A binder at this site has to cover exposed aromatic and aliphatic side chains on a β-sheet while also satisfying a rim rich in arginine and lysine. The target is the Gnk2-homologous domain of putative cysteine-rich repeat secretory protein 20 from Arabidopsis thaliana, and the binder is a 123-residue nanobody. All structures and changes in binding here are computed, not measured in the lab.

Target sequence: YLQHKCIVSEGKYQPGSVYEKNLNIIIRASSAGDFRSGFDLVFRGKGSNFVTLMYQCRGDSYWSRCRSCYTTALSALRKRCSRNKGGIIWYDQCLMEISSIRN

Starting nanobody: EVQLLESGGGLVQPGGSLRLSCAASGFTDDVLFMSWVRQAPGKGPEWVSGINGNGGTTYYADSVKGRFTISRDNSKNTLYLQMNSLRAEDTAVYYCARYVYYEGWVTRGPEYRGQGTLVTVSS

In silico complex, binder last:
Amino acid sequence: YLQHKCIVSEGKYQPGSVYEKNLNIIIRASSAGDFRSGFDLVFRGKGSNFVTLMYQCRGDSYWSRCRSCYTTALSALRKRCSRNKGGIIWYDQCLMEISSIRN
Amino acid sequence: EVQLLESGGGLVQPGGSLRLSCAASGFTDDVLFMSWVRQAPGKGPEWVSGINGNGGTTYYADSVKGRFTISRDNSKNTLYLQMNSLRAEDTAVYYCARYVYYEGWVTRGPEYRGQGTLVTVSS
């Protein structure tokens, strides 16, 4: 663990909301993905219910290290930034960002 | 239907430079992110670099930082990768990939539509 930031300006979501359903769906989709390339971006929803998840692993992290870092980062980000729509967490092996902002 | 055409690959000596292009044709609305992914012979795909839809934010794998520069020209629907200080380990087929927003749907990760362009770095 290196650092995290909860993005307060994006606000919080309510338990049981459509936003939370979308977040859980993209978490399932990204965790089932291919970690061999070291990057992924997954998103779902529209308007106020739009959510993205992005992760990037270090270039020297092969797929099992990338998957382990992803699992750790996801758990920590959800705990440290509970119900925040946006947050970023950095580890020495990877980073993860969850955000409601469409860029 | 959108088609992606990679070009600009070739044989180059270590330390050399190449500029890759990826031309998109067809309907290209709602592209959120584009990236370059490479695949060396006998290996899995490795993400190289990415750029957001308006070109304002760029991302690089550690293995290429400081040597490669990603850019895009949205008026030409073209993605670029400037590769400098090339090394033998950069030898691969390079593909462009896009991440397209579909309202109300989960993306399936990157979409690859082209054949790729081969970069060979050899003395």
């Amino acid at each position: 663990y290196l650092q995290h930031k909860c993005i307060v300006s994006e606000g919080k979501y309510q338990p049981g909301s459509v936003y939370e359903k979308n977040l859980n769906i993209i978490i399932r989709a990204s965790s089932a993905g291919d970690f061999r390339s070291g990057f992924d971006l997954v998103f779902r929803g529209k308007g106020s219910n739009f959510v993205t998840l992005m992760y990037q692993c270090r270039g020297d992290s092969y797929w099992s290290r990338c998957r382990s870092c992803y699992t750790t980062a996801l758990s920590a980000l959800r705990k440290r930034c509970s119900r925040n729509k946006g947050g970023i967490i950095w580890y020495d092996q990877c980073l993860m960002e969850i955000s409601s902002i469409r860029n | 239907e959108v088609q992606l055409l990679e070009s600009g690959g070739g044989l180059v000596q270590p330390g050399g430079s190449l500029r890759l292009s990826c031309a998109a044709s067809g309907f290209t609305d709602d592209v959120l992110f584009m990236s370059w992914v490479r695949q060396a012979p006998g290996k899995g795909p490795e993400w190289v670099s990415g750029i957001n839809g308006n070109g304002g934010t760029t991302y690089y794998a550690d293995s290429v930082k400081g040597r490669f520069t990603i850019s895009r020209d949205n008026s030409k629907n073209t993605l670029y990768l400037q590769m400098n200080s090339l090394r033998a380990e950069d030898t691969a087929v390079y593909y462009c990939a896009r991440y397209v927003y579909y309202e109300g749907w989960v993306t399936r990760g990157p979409e690859y539509r082209g054949q790729g362009t081969l970069v060979t770095v050899s003395s």

Numbering runs sequentially along each chain and follows no antibody scheme. In the starting design, our first lead, Phe33, Trp47, Tyr99 and Tyr101 cover the target's Phe39, Leu41, Phe43 and Phe50, while Asp30 and Asp62 pair with target Arg102 and Arg58.

The first step is Val106→Leu in CDR3, and predicted binding weakens relative to the start. Valine rests against target Arg44, whereas the leucine variant cannot be placed reliably on the target. Leucine is longer and branches farther from the backbone, but there are no dependable new contacts to explain the loss.

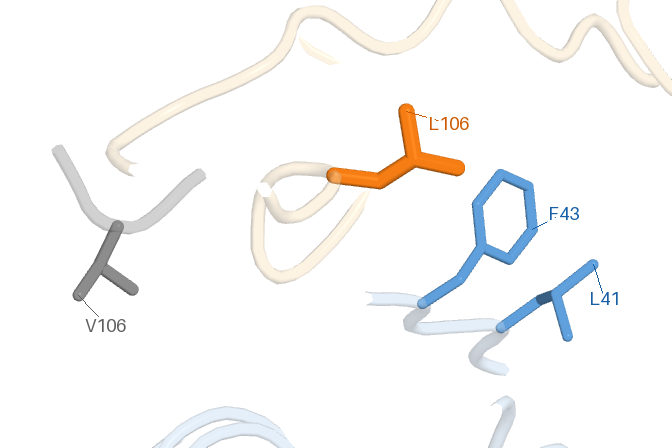
Val106→Leu near target Leu41 and Phe43, with the old binder laid onto the new pose, the old side chain gray, the new one orange and target residues blue. Dashes in these pictures mark polar contacts in a single prediction; the text goes by what most predictions agree on, which may be fewer bonds.

Per the model, Asp30→Gln in CDR1 probably lowers affinity. The aspartate forms a salt bridge with target Arg102, and with glutamine no trustworthy pose emerges. An amide can still hydrogen-bond but has no charge, so the missing ion pair is the likely cost.

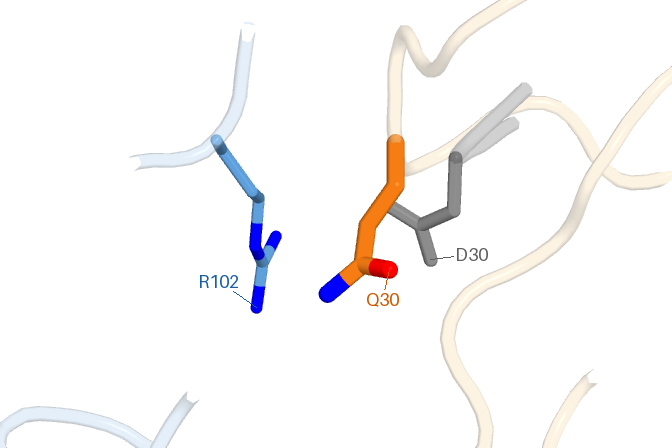
Asp30→Gln beside target Arg102.

In the modelled complex, the Tyr101→Trp variant binds less favorably than the current lead. This CDR3 tyrosine lies against target Phe43 and Phe50 and hydrogen-bonds to the backbone of Gly45. The variant's placement is uncertain, perhaps because a bulkier indole with no hydroxyl cannot do both jobs.

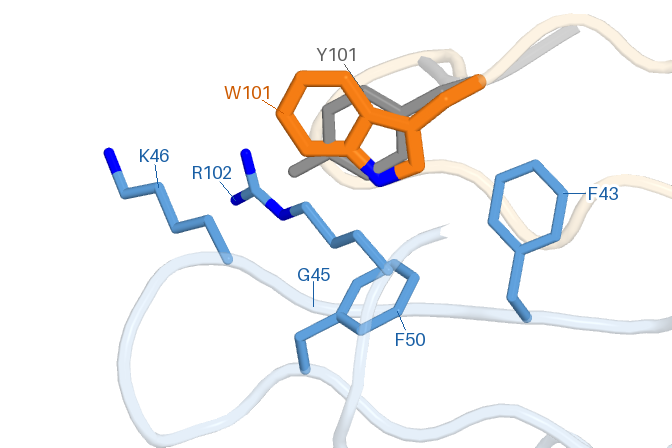
Tyr101→Trp among target Phe43, Gly45, Lys46, Phe50 and Arg102.

Grafting Asp30→Tyr onto the current lead is predicted to loosen its grip. A neutral ring replaces the carboxylate that pairs with target Arg102, and the complex is again poorly defined. Two quite different uncharged residues now fall short here, which suggests that the charge matters. The starting design remains the lead.

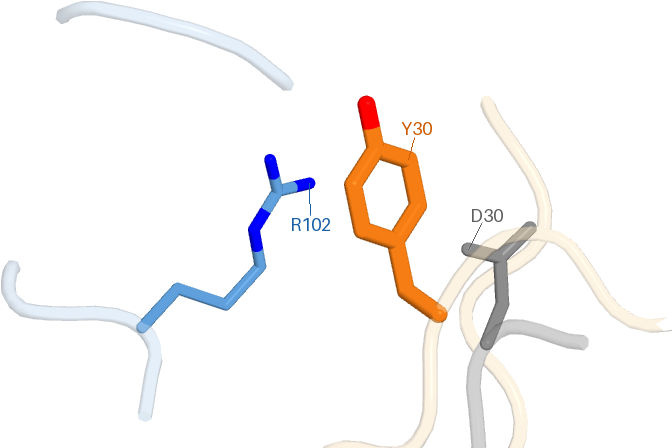
Asp30→Tyr beside target Arg102.

Leu32→Ile + Glu103→Asp + Trp105→Arg is predicted to enhance affinity greatly, and this variant becomes the current lead. In CDR1, Ile32 keeps leucine's contacts with target Phe43 and Arg102. In CDR3, Asp103 makes a salt bridge with target Lys46, where glutamate only packed, and residue 105 just grazes target Phe43 and Arg44 both before and after. Elsewhere, binder Asn54 gains contact with target Asn103, and binder Arg108 with target Ala29. The edits arrive together, so none can claim the gain alone.

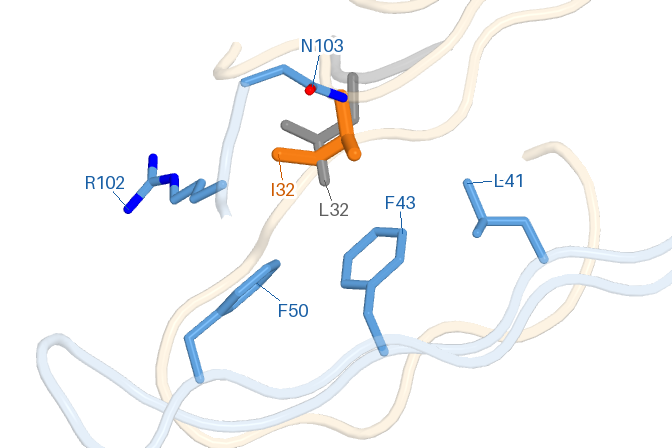
Leu32→Ile with target Leu41, Phe43, Phe50, Arg102 and Asn103.

Tyr99→Asn, placed in the current lead, shifts computed binding sharply for the worse. This CDR3 ring spans target Phe39, Leu41 and Phe43, the heart of the hydrophobic patch, and the variant has no convincing bound arrangement. A short, polar amide presumably cannot cover that surface. Tyr99 stays.

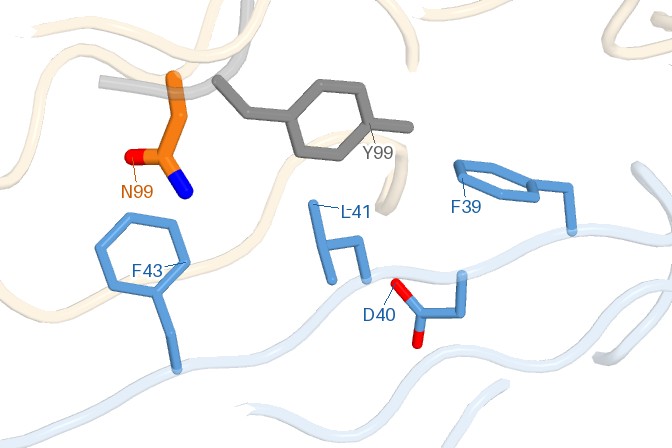
Tyr99→Asn with target Phe39, Asp40, Leu41 and Phe43.

The next edit is the reversion Asp103→Glu, and predicted binding improves slightly, so it is carried forward. Glutamate now keeps the salt bridge to target Lys46 and also packs against it, plausibly through its extra methylene. Binder Trp47 adds packing with target Ser37. Aspartate at 103 is therefore unlikely to have driven the earlier large gain.

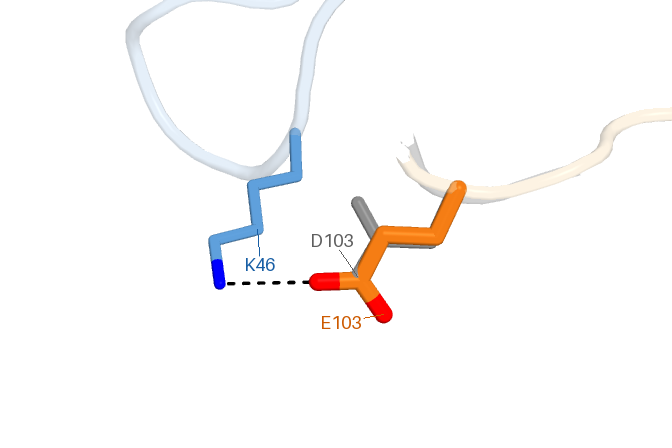
Asp103→Glu beside target Lys46.

According to the model, Gly104→Ile in CDR3 probably lowers affinity a little, and glycine is retained. Either residue hydrogen-bonds to target Arg44 through its backbone, so the added side chain gains no contact of its own. Binder Asn54 and Tyr101 pick up hydrogen bonds to target Asn103 and Arg102, respectively. However, binder Asp30 loses its salt bridge, and Trp47 and Tyr99 lose their packing on target Ser37 and Phe43, which may tip the balance.

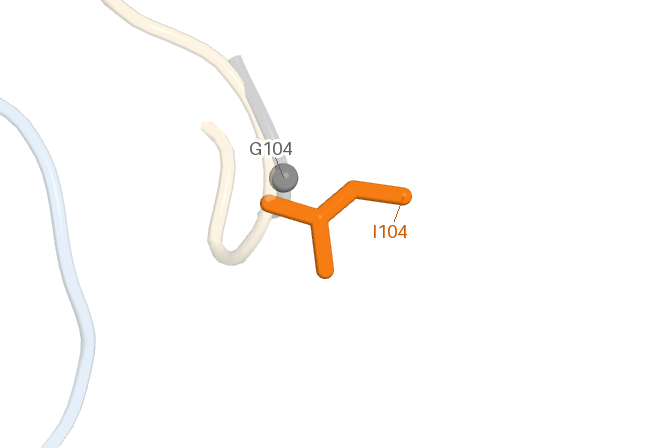
Gly104→Ile, with no target residue close enough to be drawn.

In the computed complex, the Ile32→Leu variant binds about as favorably as the current lead, which keeps isoleucine. Leucine touches target Asn103 in place of Phe43 and Arg102. Binder Asn52 and Tyr59 gain hydrogen bonds to target Asn103 and Glu97, while binder Arg108 loses one to the backbone of target Ala29. Either isomer seems acceptable, so this position does not readily explain the large gain either.

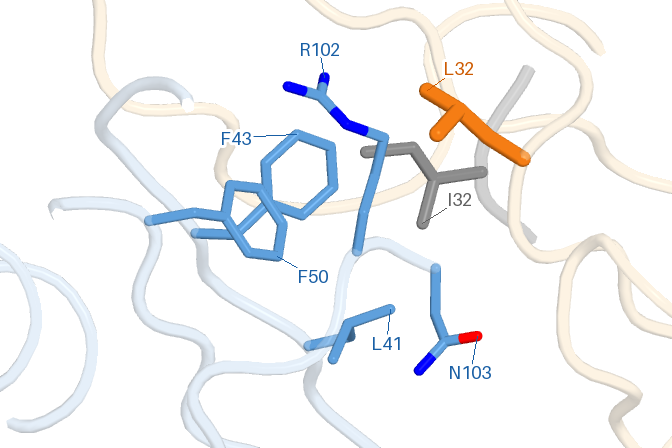
Ile32→Leu with target Leu41, Phe43, Phe50, Arg102 and Asn103.

Introducing Thr107→Asn in CDR3 is predicted to tighten the grip, and the variant becomes the current lead. Both residues pack against target Phe43 and pair with it backbone to backbone, but asparagine adds another hydrogen bond to that residue's main chain. An amide is well suited to an exposed strand backbone. The new bond probably outweighs the packing that binder Val106 and Arg108 lose with target Arg44 and Ala29.

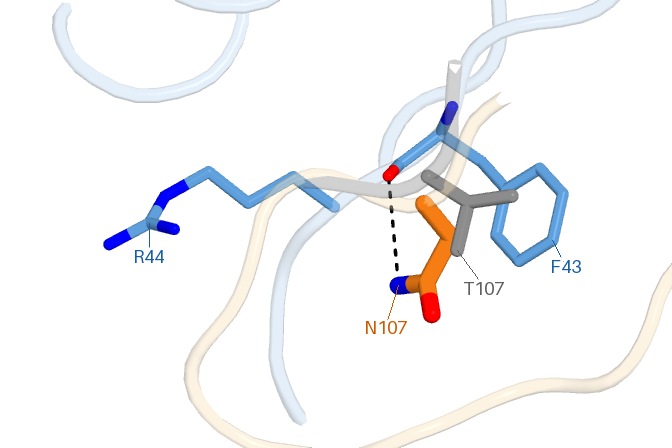
Thr107→Asn alongside target Phe43 and Arg44.

With Tyr59→Met + Glu103→Asp + Gly104→Tyr, predicted binding is far weaker than in the current lead, and all three are dropped. In CDR2, Met59 still touches target Met54 and reaches Phe39, but gives up tyrosine's hydrogen bond to Glu97. Asp103 keeps the salt bridge to target Lys46 without the packing, and Tyr104 finds no lasting partner. Binder Tyr99 also loses contact with target Phe39. Aspartate alone was only slightly inferior, so suspicion falls on the other two edits or on the combination.

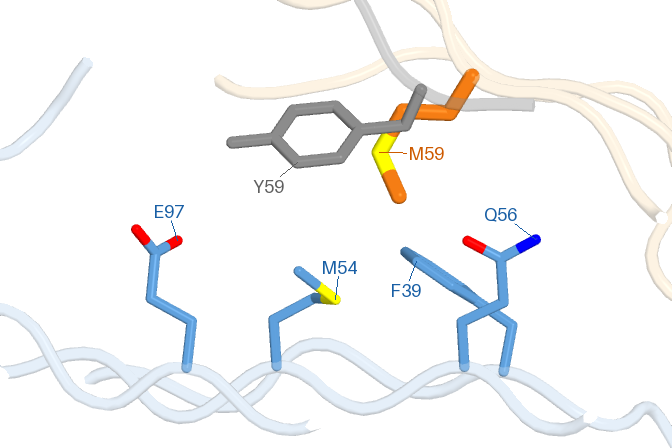
Tyr59→Met with target Phe39, Met54, Gln56 and Glu97.

By the model's account, Tyr99→Trp + Val106→Thr + Asn107→Trp probably lowers affinity a great deal, so the current lead stands. Trp99 covers the same hydrophobic residues as tyrosine and adds a hydrogen bond to the backbone of target Leu41. Thr106 packs against target Ile25, Ile26 and Arg44 and hydrogen-bonds to the last, where valine made only glancing contact. Trp107 keeps the backbone pairing but lacks asparagine's extra bond, and binder Ile32 trades target Phe43 for Phe50. These losses may contribute, but the contacts do not explain so large a drop.

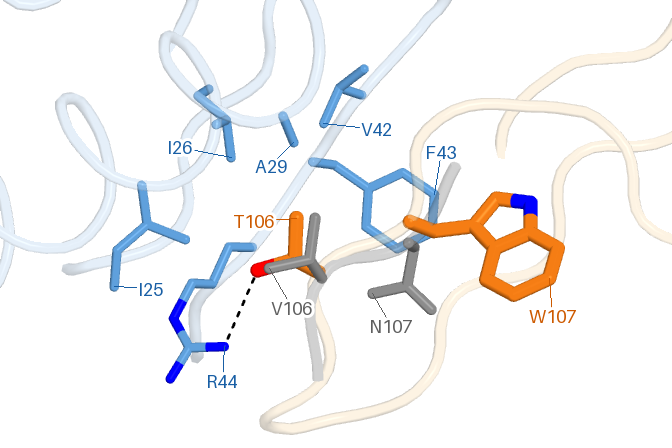
Val106→Thr + Asn107→Trp with target Ile25, Ile26, Ala29, Val42, Phe43 and Arg44.

Arg105→Glu is predicted to roughly preserve affinity, and arginine stays. Both side chains merely brush target Phe43 and Arg44, consistent with a position that tolerates even a charge reversal. If this position contributed to the earlier large gain, removing tryptophan may have mattered more than adding a positive charge, though no step tests that alone.

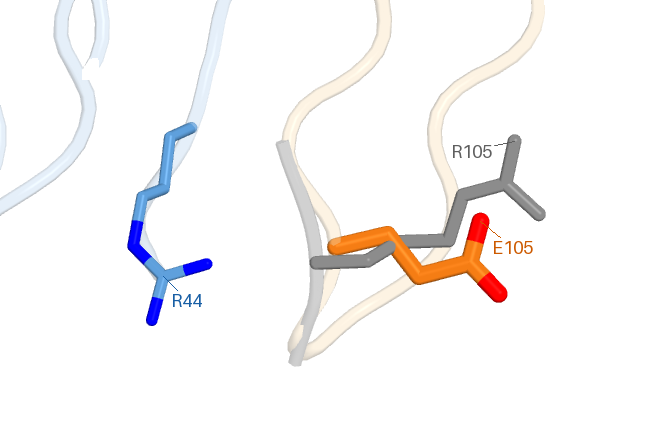
Arg105→Glu near target Arg44.

Tyr101→Gly, placed in the current lead, shifts modelled binding unfavorably and is set aside. By now the tyrosine contacts target Phe43, Gly45, Phe50 and Arg102, with its hydrogen bond to Gly45 intact. Glycine offers only a backbone hydrogen bond to Arg102. The pose also moves, and the binder's framework Trp47 loses its hold on target Ser37 and Gln56, suggesting that the tyrosine helps seat the whole nanobody.

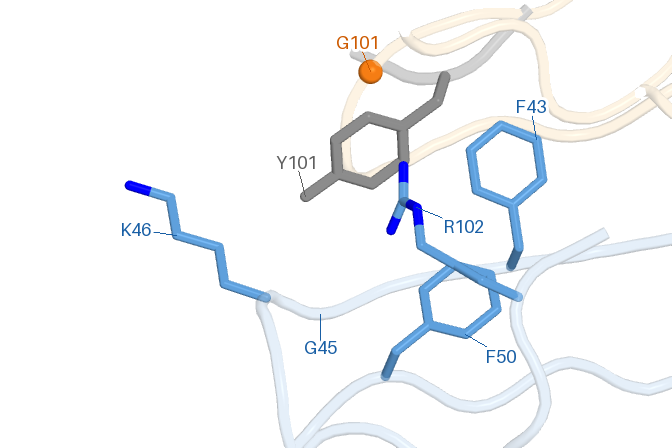
Tyr101→Gly among target Phe43, Gly45, Lys46, Phe50 and Arg102.

For Ile32→Leu + Val106→Leu + Asn107→Thr, the prediction is weaker binding, and the current lead is unchanged. Leu32 adds target Phe50 and Arg102 to its Phe43 contact, and Leu106 settles against target Ile25, Ile26, Ala29 and Arg44, so leucine can fit there after all. Thr107 forfeits the extra hydrogen bond to target Phe43. The effects cannot be separated, but the result agrees with the single edits that favored valine at 106 and asparagine at 107.

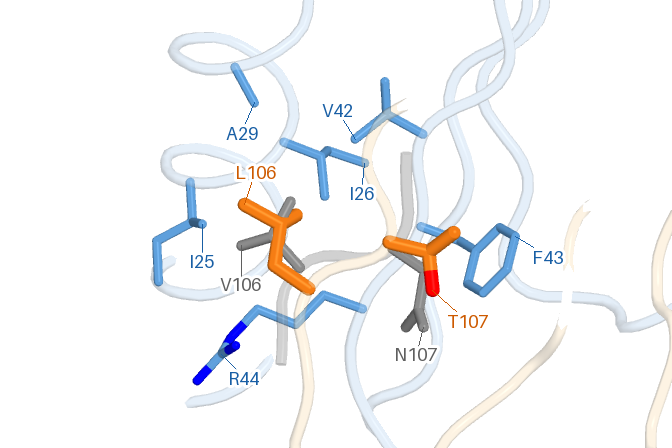
Val106→Leu + Asn107→Thr with target Ile25, Ile26, Ala29, Val42, Phe43 and Arg44.

Grafting Phe33→Ile onto the current lead is expected to loosen its grip severely. The CDR1 phenylalanine lies on target Phe39 and Leu41, and without it the nanobody finds no well-defined position. Isoleucine is also hydrophobic, so the ring's reach and flat face are probably what count. Phe33 is kept.

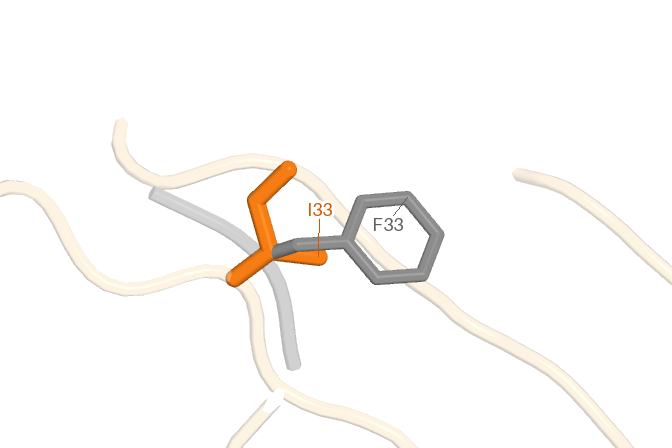
Phe33→Ile, with the old binder laid onto the new pose and no target residue close enough to be drawn.

The best design overall carries Leu32→Ile + Trp105→Arg + Thr107→Asn, with position 103 back at its original glutamate. It is predicted to bind far better than the start, and its modelled interface is of moderate confidence.

Final nanobody: EVQLLESGGGLVQPGGSLRLSCAASGFTDDVIFMSWVRQAPGKGPEWVSGINGNGGTTYYADSVKGRFTISRDNSKNTLYLQMNSLRAEDTAVYYCARYVYYEGRVNRGPEYRGQGTLVTVSS

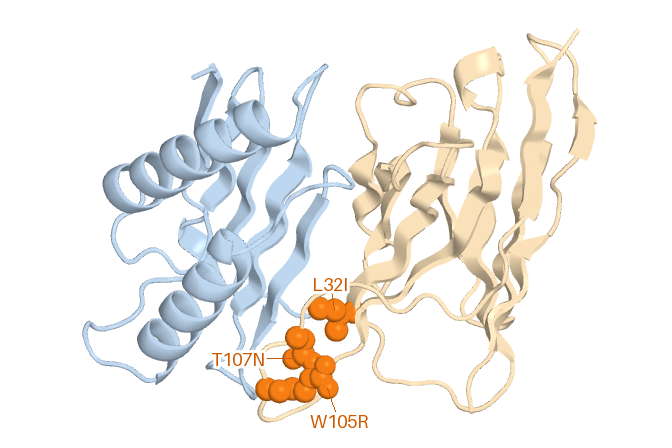
The whole final complex, with the target pale blue, the binder pale orange and the side chains that differ from the start as orange spheres.

Against this target, the predictions favor an aromatic core of binder Phe33, Tyr99 and Tyr101 over target Phe39, Leu41, Phe43 and Phe50, with asparagine at binder position 107 bonding to the strand backbone. At the rim they favor acidic side chains: Asp30 for target Arg102, and glutamate, narrowly over aspartate, at 103 for target Lys46. Binder Trp47, Tyr59 and Asp62 extend the interface to target Ser37, Glu97 and Arg58, respectively, although none is tested alone. Binder position 32 accepts isoleucine or leucine, and 105 accepts either charge.

The predictions disfavor shrinking the core aromatics, enlarging Tyr101 to tryptophan, neutralizing Asp30, putting leucine at 106 or adding bulk at Gly104. Several variants gain contacts and still fare worse, so extra packing appears to be a poor trade for a well-placed ring, salt bridge or hydrogen bond.